# Shaping a minibinder against a redoxin domain

The target was a redoxin domain-containing protein from Ignavibacteriota, possibly just one domain of it.

Target sequence: MKYILFFLLLIPFVLTAQQKIQTVNFAQLEREWTAAGDSMVIVSFWATWCKPCVEELPEFEKLNAWLAGKKAKVLLVSLDFPKELKTTLIPFVKRKKIKSKVVLLDGGNPNVWIDKVSTEWSGAIPATLLISPTKNFKDFKEKQCSFEEIKSIIHSLLE

Starting minibinder: EPSSVASFVFRPGGKKRLRELFDLHENGASDEELIALFRKYLPDLSDEEIRRLFEEFKERYFDQ

Predicted starting complex, target first:
């Protein structure tokens, strides 16, 4: 009988699921809401080094959970340096168990694309864009936001 | 970290600082002139930290 031969060697390969984070340019980022049809996109501009951004991430995770089954999504846009994707951003997102979609923006000259997000934007983060082109809705906030604040703004638009 | 290029760019007034840096660069400003502008914006950083930040910025935004 071969009782000992298989018990020492049968370690199943466990593939750990890792959130895939795409690096996108600004045109690709912009398609997240221009190609969303009737869906709203709640766009959070953040970075791992931005303490008030990190403090608000749980609010976006609550929002993402509340939006399940609705015509809206949360998009977390990291402004971390692209070369830090593997060393900083991916480990951070995994450690924080972020479930919302994350992209890394490699938009080139920020002076070009910041105004395309909002002419009112000074460049500071945290910043949040609430947008649905097909609903003719755009709202931009250069501050920390709460789940309840964003919900109160958008709930009537999701019907 | 606060000393990264990303943290310099995405702080209050970042759009105005970028406009000034790119305008100077497009008008032929030397690296030392651009570094002087970084020092003006970040007076609490050492010269070594300023130069490291500038080289990262140059690599990211001025090198094609």
């Amino acid at each position: 009988m071969k009782y000992i031969l298989f018990f020492l060697l049968l370690i199943p390969f466990v593939l750990t699921a890792q959130q895939k984070i795409q690096t996108v340019n600004f045109a690709q980022l912009e398609r997240e809401w221009t190609a969303a049809g009737d869906s709203m996109v709640i766009v959070s501009f953040w970075a791992t080094w931005c303490k008030p951004c990190v403090e608000e991430l749980p609010e976006f995770e609550k929002l993402n959970a509340w939006l399940a089954g609705k015509k809206a999504k949360v998009l977390l846009v990291s402004l971390d340096f692209p070369k830090e994707l593997k060393t900083t951003l991916i480990p951070f997102v995994k450690r924080k168990k972020i479930k919302s979609k994350v992209v890394l923006l490699d938009g080139g000259n920020p002076n070009v694309w910041i105004d395309k997000v909002s002419t009112e934007w000074s460049g500071a983060i945290p910043a949040t864009l609430l947008i649905s082109p097909t609903k003719n809705f755009k709202d931009f906030k250069e501050k920390q936001c709460s789940f309840e604040e964003i919900k109160s703004i958008i709930h009537s638009l999701l019907e | 970290e606060p000393s990264s290029v990303a943290s310099f760019v995405f702080r209050p007034g970042g759009k105005k600082r970028l406009r000034e840096l790119f305008d100077l660069h497009e008008n032929g400003a030397s690296d030392e002139e651009l570094i002087a502008l970084f020092r003006k914006y970040l007076p609490d950083l050492s010269d070594e930290e300023i130069r490291r930040l500038f080289e990262e910025f140059k690599e990211r935004y001025f090198d094609q």

All structures and binding effects here were inferred by computation, not observed.

The 64-residue binder set A6 and S7, in its first helix, against target W49. In the following loop, F10 lay among target W49, L79, P110, W113 and I125, forming a backbone hydrogen bond with I125. From helix 2, K15 made a salt bridge with target D115, while L18 and F22 rested on target P110 and N109. From helix 4, R60 paired with target D106, and Y61 covered target G108 to P110.

## 1. A6M/L18I

With A6M/L18I, predicted affinity rose. Methionine kept alanine's contact with target W49 and reached target F81 too. Isoleucine stayed on target P110, and its backbone gained a hydrogen bond to target N111. Either edit could have helped, and both were carried forward.

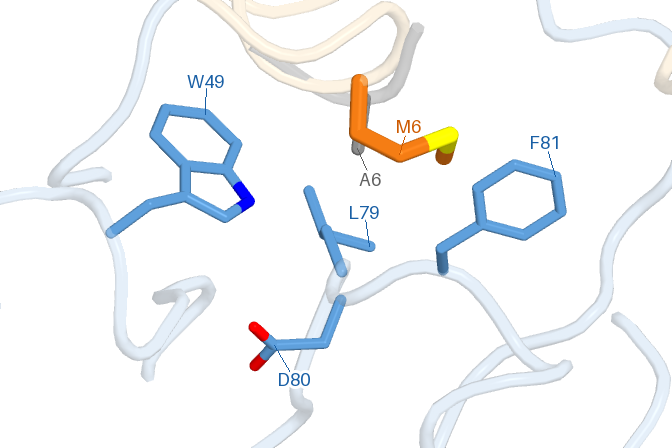
A6M beside target W49, L79, D80 and F81, with the old side chain gray, the new one orange and target residues blue. Throughout, dashed lines are the polar contacts of just the one model drawn; the text follows the consensus of the predictions, so the two can differ.

## 2. M6S/S7A

M6S/S7A was predicted to be helpful. Serine 6 gave up target F81 but touched target D80 and hydrogen-bonded to target W49 and the backbone of L79. Alanine 7 remained against W49. A small hydroxyl plausibly suited these polar groups better than methionine did. This became the best design so far.

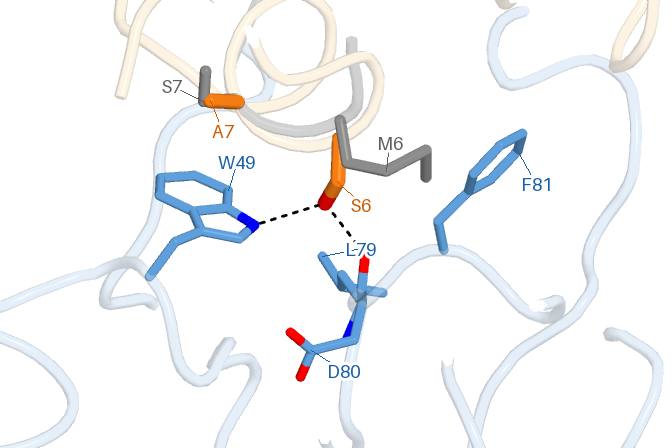
M6S/S7A with target W49, L79, D80 and F81.

## 3. F10M/E59A

F10M/E59A made the design less likely to bind, by the model. Methionine kept phenylalanine's contacts and added target I114, W121 and G123. In helix 4, E59 had only grazed target K83, and alanine made no lasting contact. A flexible chain may touch more residues yet fill a hydrophobic site less snugly than a ring. Neither edit was kept.

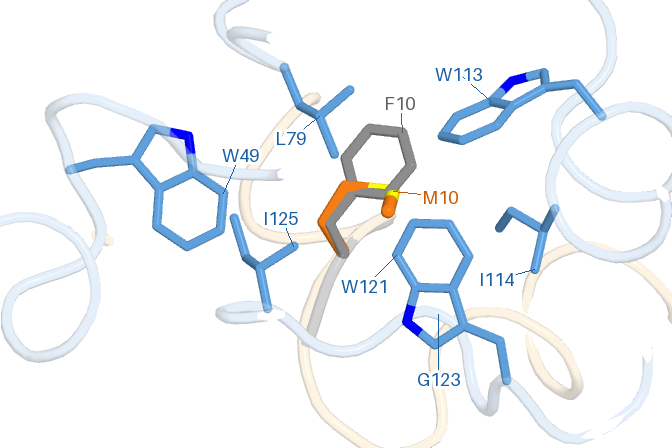
F10M among target W49, L79, W113, I114 and I125.

## 4. E1D/S6M/G14Y

For E1D/S6M/G14Y, the predicted effect was strongly negative. The binder could not be placed reliably, so its new contacts were unknown. Methionine removed the hydrogen-bonding hydroxyl at position 6, and tyrosine added bulk where glycine, in helix 2, had skimmed target S122. E1 had been free of the target. The edits were discarded.

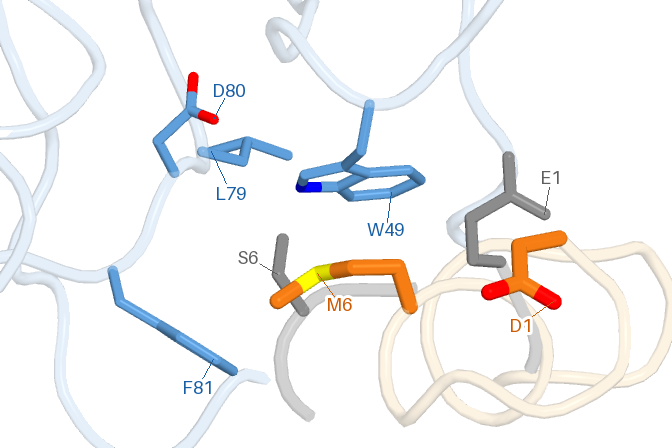
S6M/E1D, with target W49, L79, D80 and F81.

## 5. F10M/G14Y/R19K

Predicted affinity fell sharply with F10M/G14Y/R19K, which was rejected. Tyrosine spread over target P110, N111, I114, S122 and G123 and hydrogen-bonded to D115. However, position 10 lost target W49 and the backbone bond to I125, while binder K15 lost its bonds to the backbone of target W121 and S122. Lysine 19, in helix 2, kept neither R19's salt bridge with target D115 nor its backbone bond to N111.

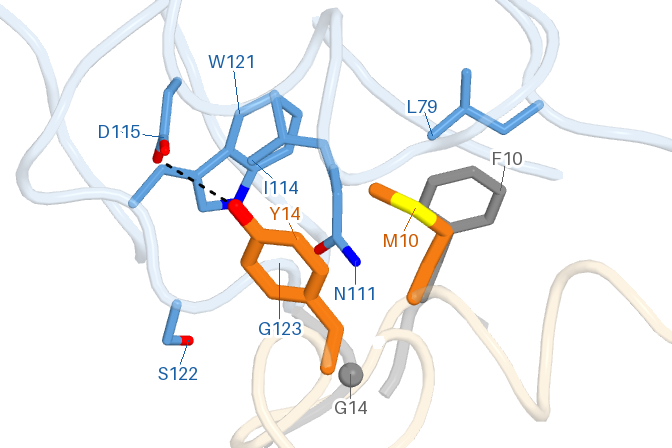
F10M/G14Y near target L79, I114, D115, S122 and G123.

## 6. F10M/G14Y

F10M/G14Y was predicted to be very harmful, so the previous large loss had not required R19K. Tyrosine covered the same patch, position 10 again lost target I125, and binder S6 left target D80. That I125 bond had survived F10M/E59A, suggesting that bulk at position 14 pushed the loop out of place. The pair was dropped.

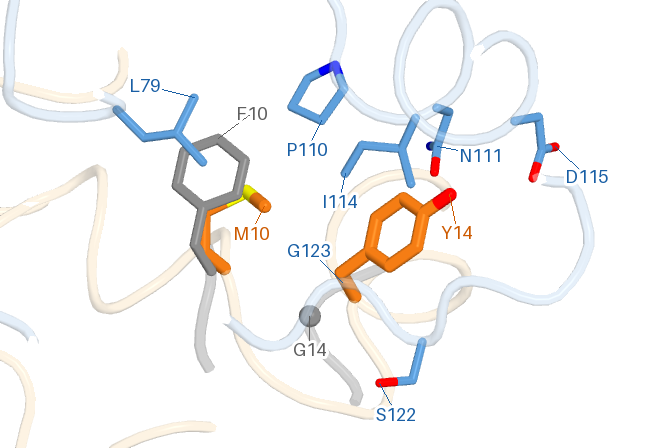
F10M/G14Y beside target L79, P110, N111, I114 and S122.

## 7. E1M/K15L

The predicted effect of E1M/K15L was negative. Position 1 stayed clear of the target, making K15L the likelier cause. Leucine traded the salt bridge with target D115 and hydrogen bonds to the backbone of T119, W121 and S122 for packing on target P110, I114, S122 and G123. That packing apparently did not repay the loss, and lysine stayed.

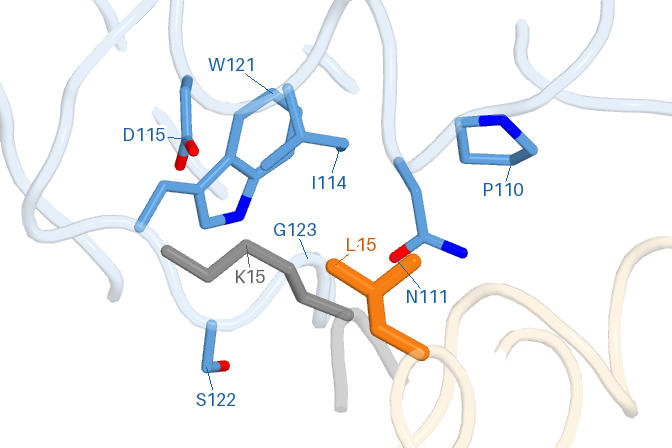
K15L with target P110, I114, D115, S122 and G123.

## 8. A7M/P12F

By the model, A7M/P12F was far less likely to bind, and it was set aside. No dependable bound arrangement emerged. Alanine had rested on target W49 and proline on target A124. Larger side chains could have crowded either spot, and removing proline may have loosened the binder's loop.

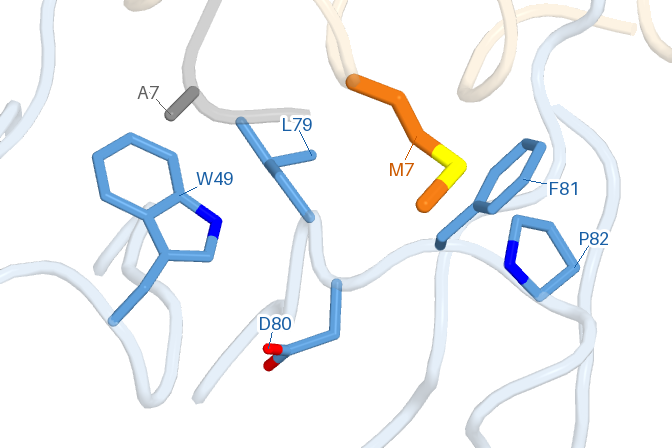
A7M, laid onto the earlier design's pose, near target W49, D80 and F81.

## 9. P12E/E59I/Y61N

P12E/E59I/Y61N lowered predicted affinity greatly. Glutamate barely reached target A124, where proline had packed, and isoleucine 59 found no steady partner. Asparagine only brushed target G108 and N109, whereas tyrosine had lain on G108 and P110. Rings pack well against glycine and proline, so Y61N plausibly contributed. None was retained.

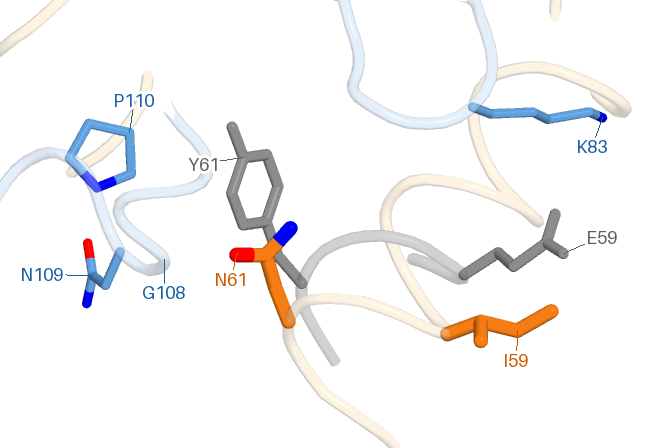
Y61N/E59I with target K83, G108, N109 and P110.

## 10. A7V/R60F

A7V/R60F was predicted to be harmless, with no clear gain. Valine stayed on target W49. Phenylalanine kept arginine's packing on target F81 and P82 and touched D106 without a salt bridge. Binder V5 and S6 gained target F81, perhaps offsetting the loss of S6's packing on W49 and F10's backbone bond. The best design so far stood.

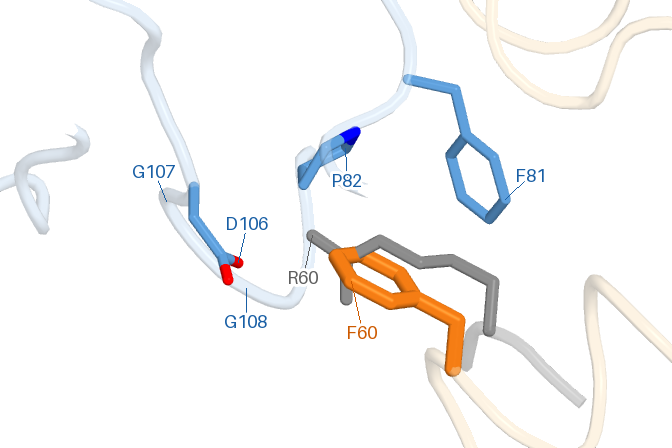
R60F against target F81, P82 and D106.

## 11. S6L/F10Y

With S6L/F10Y, predicted affinity fell. Leucine packed on target W49, D80 and F81 but could not make serine's side-chain hydrogen bonds. Tyrosine reproduced phenylalanine's contacts, with no new bond for its hydroxyl. Lost bonds or a polar group in a hydrophobic site could explain the decline. Both edits were abandoned.

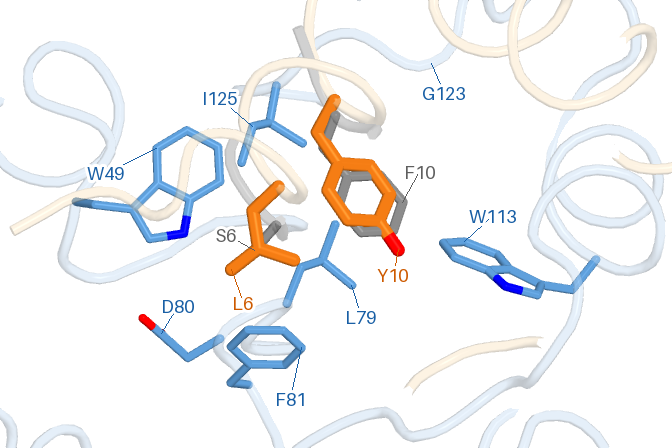
F10Y/S6L among target W49, L79, D80, W113 and I125.

## 12. A7V/F10M

A7V/F10M had a large negative predicted effect and was not adopted. Valine still met target W49, and methionine again added target I114, W121 and G123. Binder S6, though, lost target D80 and its hydrogen bond to W49. Since A7V had been tolerated alongside R60F, suspicion fell on F10M or the combination.

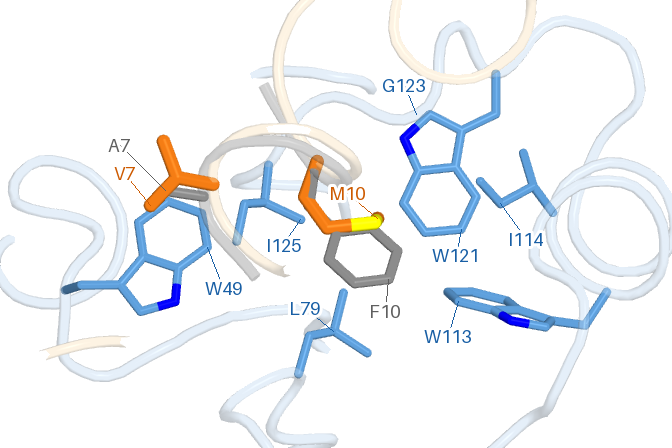
F10M/A7V with target W49, L79, W113, I114 and I125.

## 13. R11K/I18L

R11K/I18L was predicted to be harmful. Lysine, in the loop, packed on target W49 as arginine had, and leucine replaced isoleucine on target P110. The contacts did not explain the loss, and neither edit went forward.

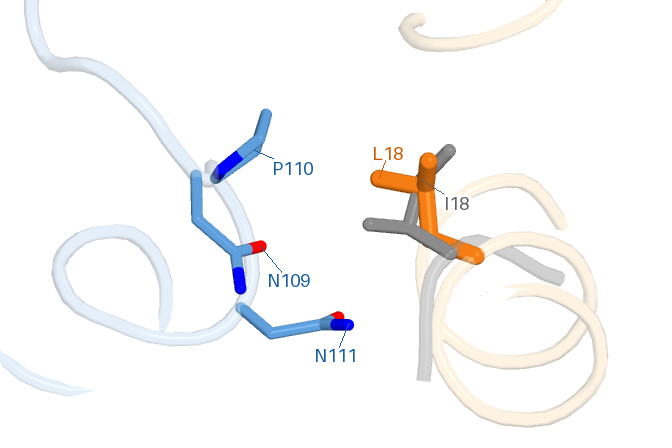
I18L beside target N109, P110 and N111.

## 14. R19E/F22K/D63E

R19E/F22K/D63E left the design much less likely to bind, by the model. Glutamate 19 lost the salt bridge with target D115 and may have been repelled by it. Lysine 22 hardly touched target N109, where phenylalanine had packed, and position 63 remained uninvolved. Binder K15 and I18 also lost contacts, suggesting that helix 2 had shifted. The edits were rejected.

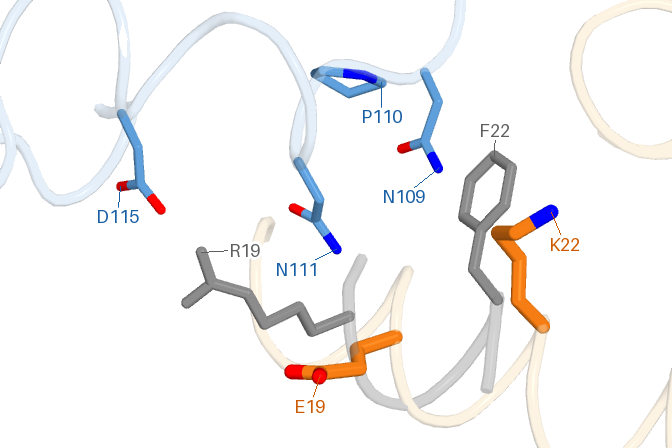
F22K/R19E near target N109, P110, N111 and D115.

## 15. P12F/R19A

Predicted affinity declined with P12F/R19A. Despite its size, phenylalanine made no steady contact, forfeiting proline's hold on target A124. Position 19 lost its salt bridge with target D115 and its backbone bond to N111. Either loss could have mattered, and both edits were dropped.

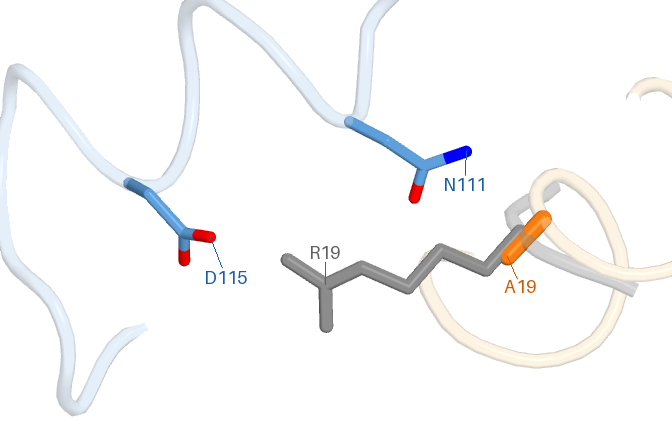
R19A with target N111 and D115.

## 16. V9I/R11V/K15M

For V9I/R11V/K15M, the predicted effect was positive. Isoleucine, in helix 1, stayed on target P110, and valine stayed on target W49. Methionine exchanged lysine's polar bonds for packing on target P110, N111 and I114. Meanwhile, binder S4 gained a hydrogen bond to target E84, and V5 and S6 reached target F81. Unbranched methionine may have fitted better than leucine had, although the accompanying edits could equally explain the gain. All three were kept.

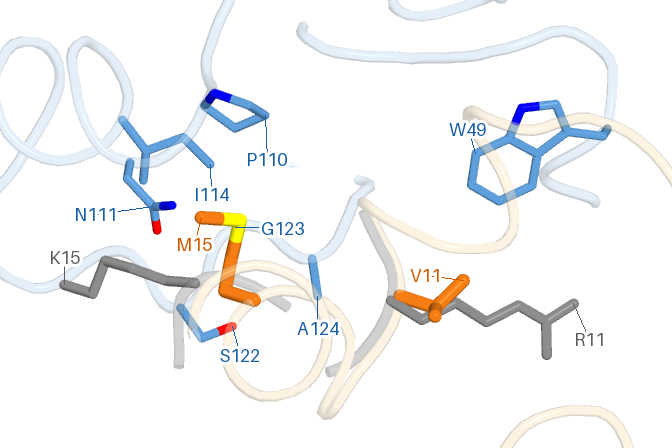
K15M/R11V with target W49, P110, N111 and I114.

## What the predictions favored

Design 16 was the best overall. It carried A6S/S7A/V9I/R11V/K15M/L18I, had a confidently modelled interface, and was predicted to bind far better than the start.

Final sequence: EPSSVSAFIFVPGGMKRIRELFDLHENGASDEELIALFRKYLPDLSDEEIRRLFEEFKERYFDQ

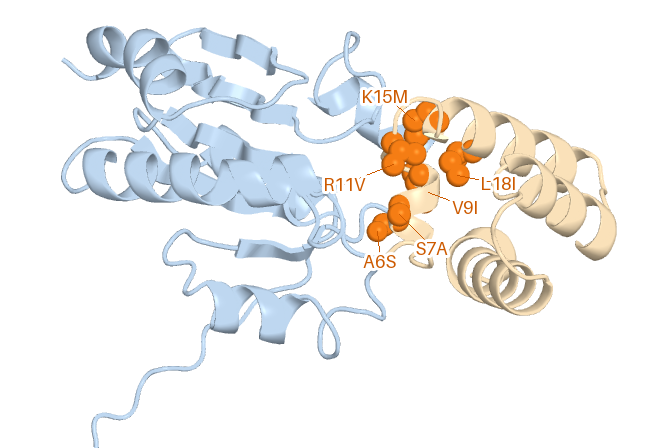
The final complex, with the target pale blue, the binder pale orange and side chains that differ from the start as orange spheres.

The predictions favored phenylalanine at binder position 10, seated among target W49, L79, W113 and I125. Around target W49, they favored a small hydrogen-bonding serine at 6, alanine at 7 and valine at 11. Target P110 and its neighbours suited hydrophobic side chains at 9 and 15 and aromatic rings at 22 and 61. Proline at 12 and glycine at 14 were best left alone, while position 60 tolerated arginine or phenylalanine against target F81. Most of these preferences came from combined edits, so individual credit remained uncertain.

The predictions argued against methionine at 10, tyrosine at 14, and lysine at 22 or asparagine at 61. Every design that replaced R19 also fared worse, although neither it nor I18 was among the final design's steady contacts. Extra contacts alone were a poor guide, especially when they came at the cost of hydrogen bonds at binder positions 6 and 10.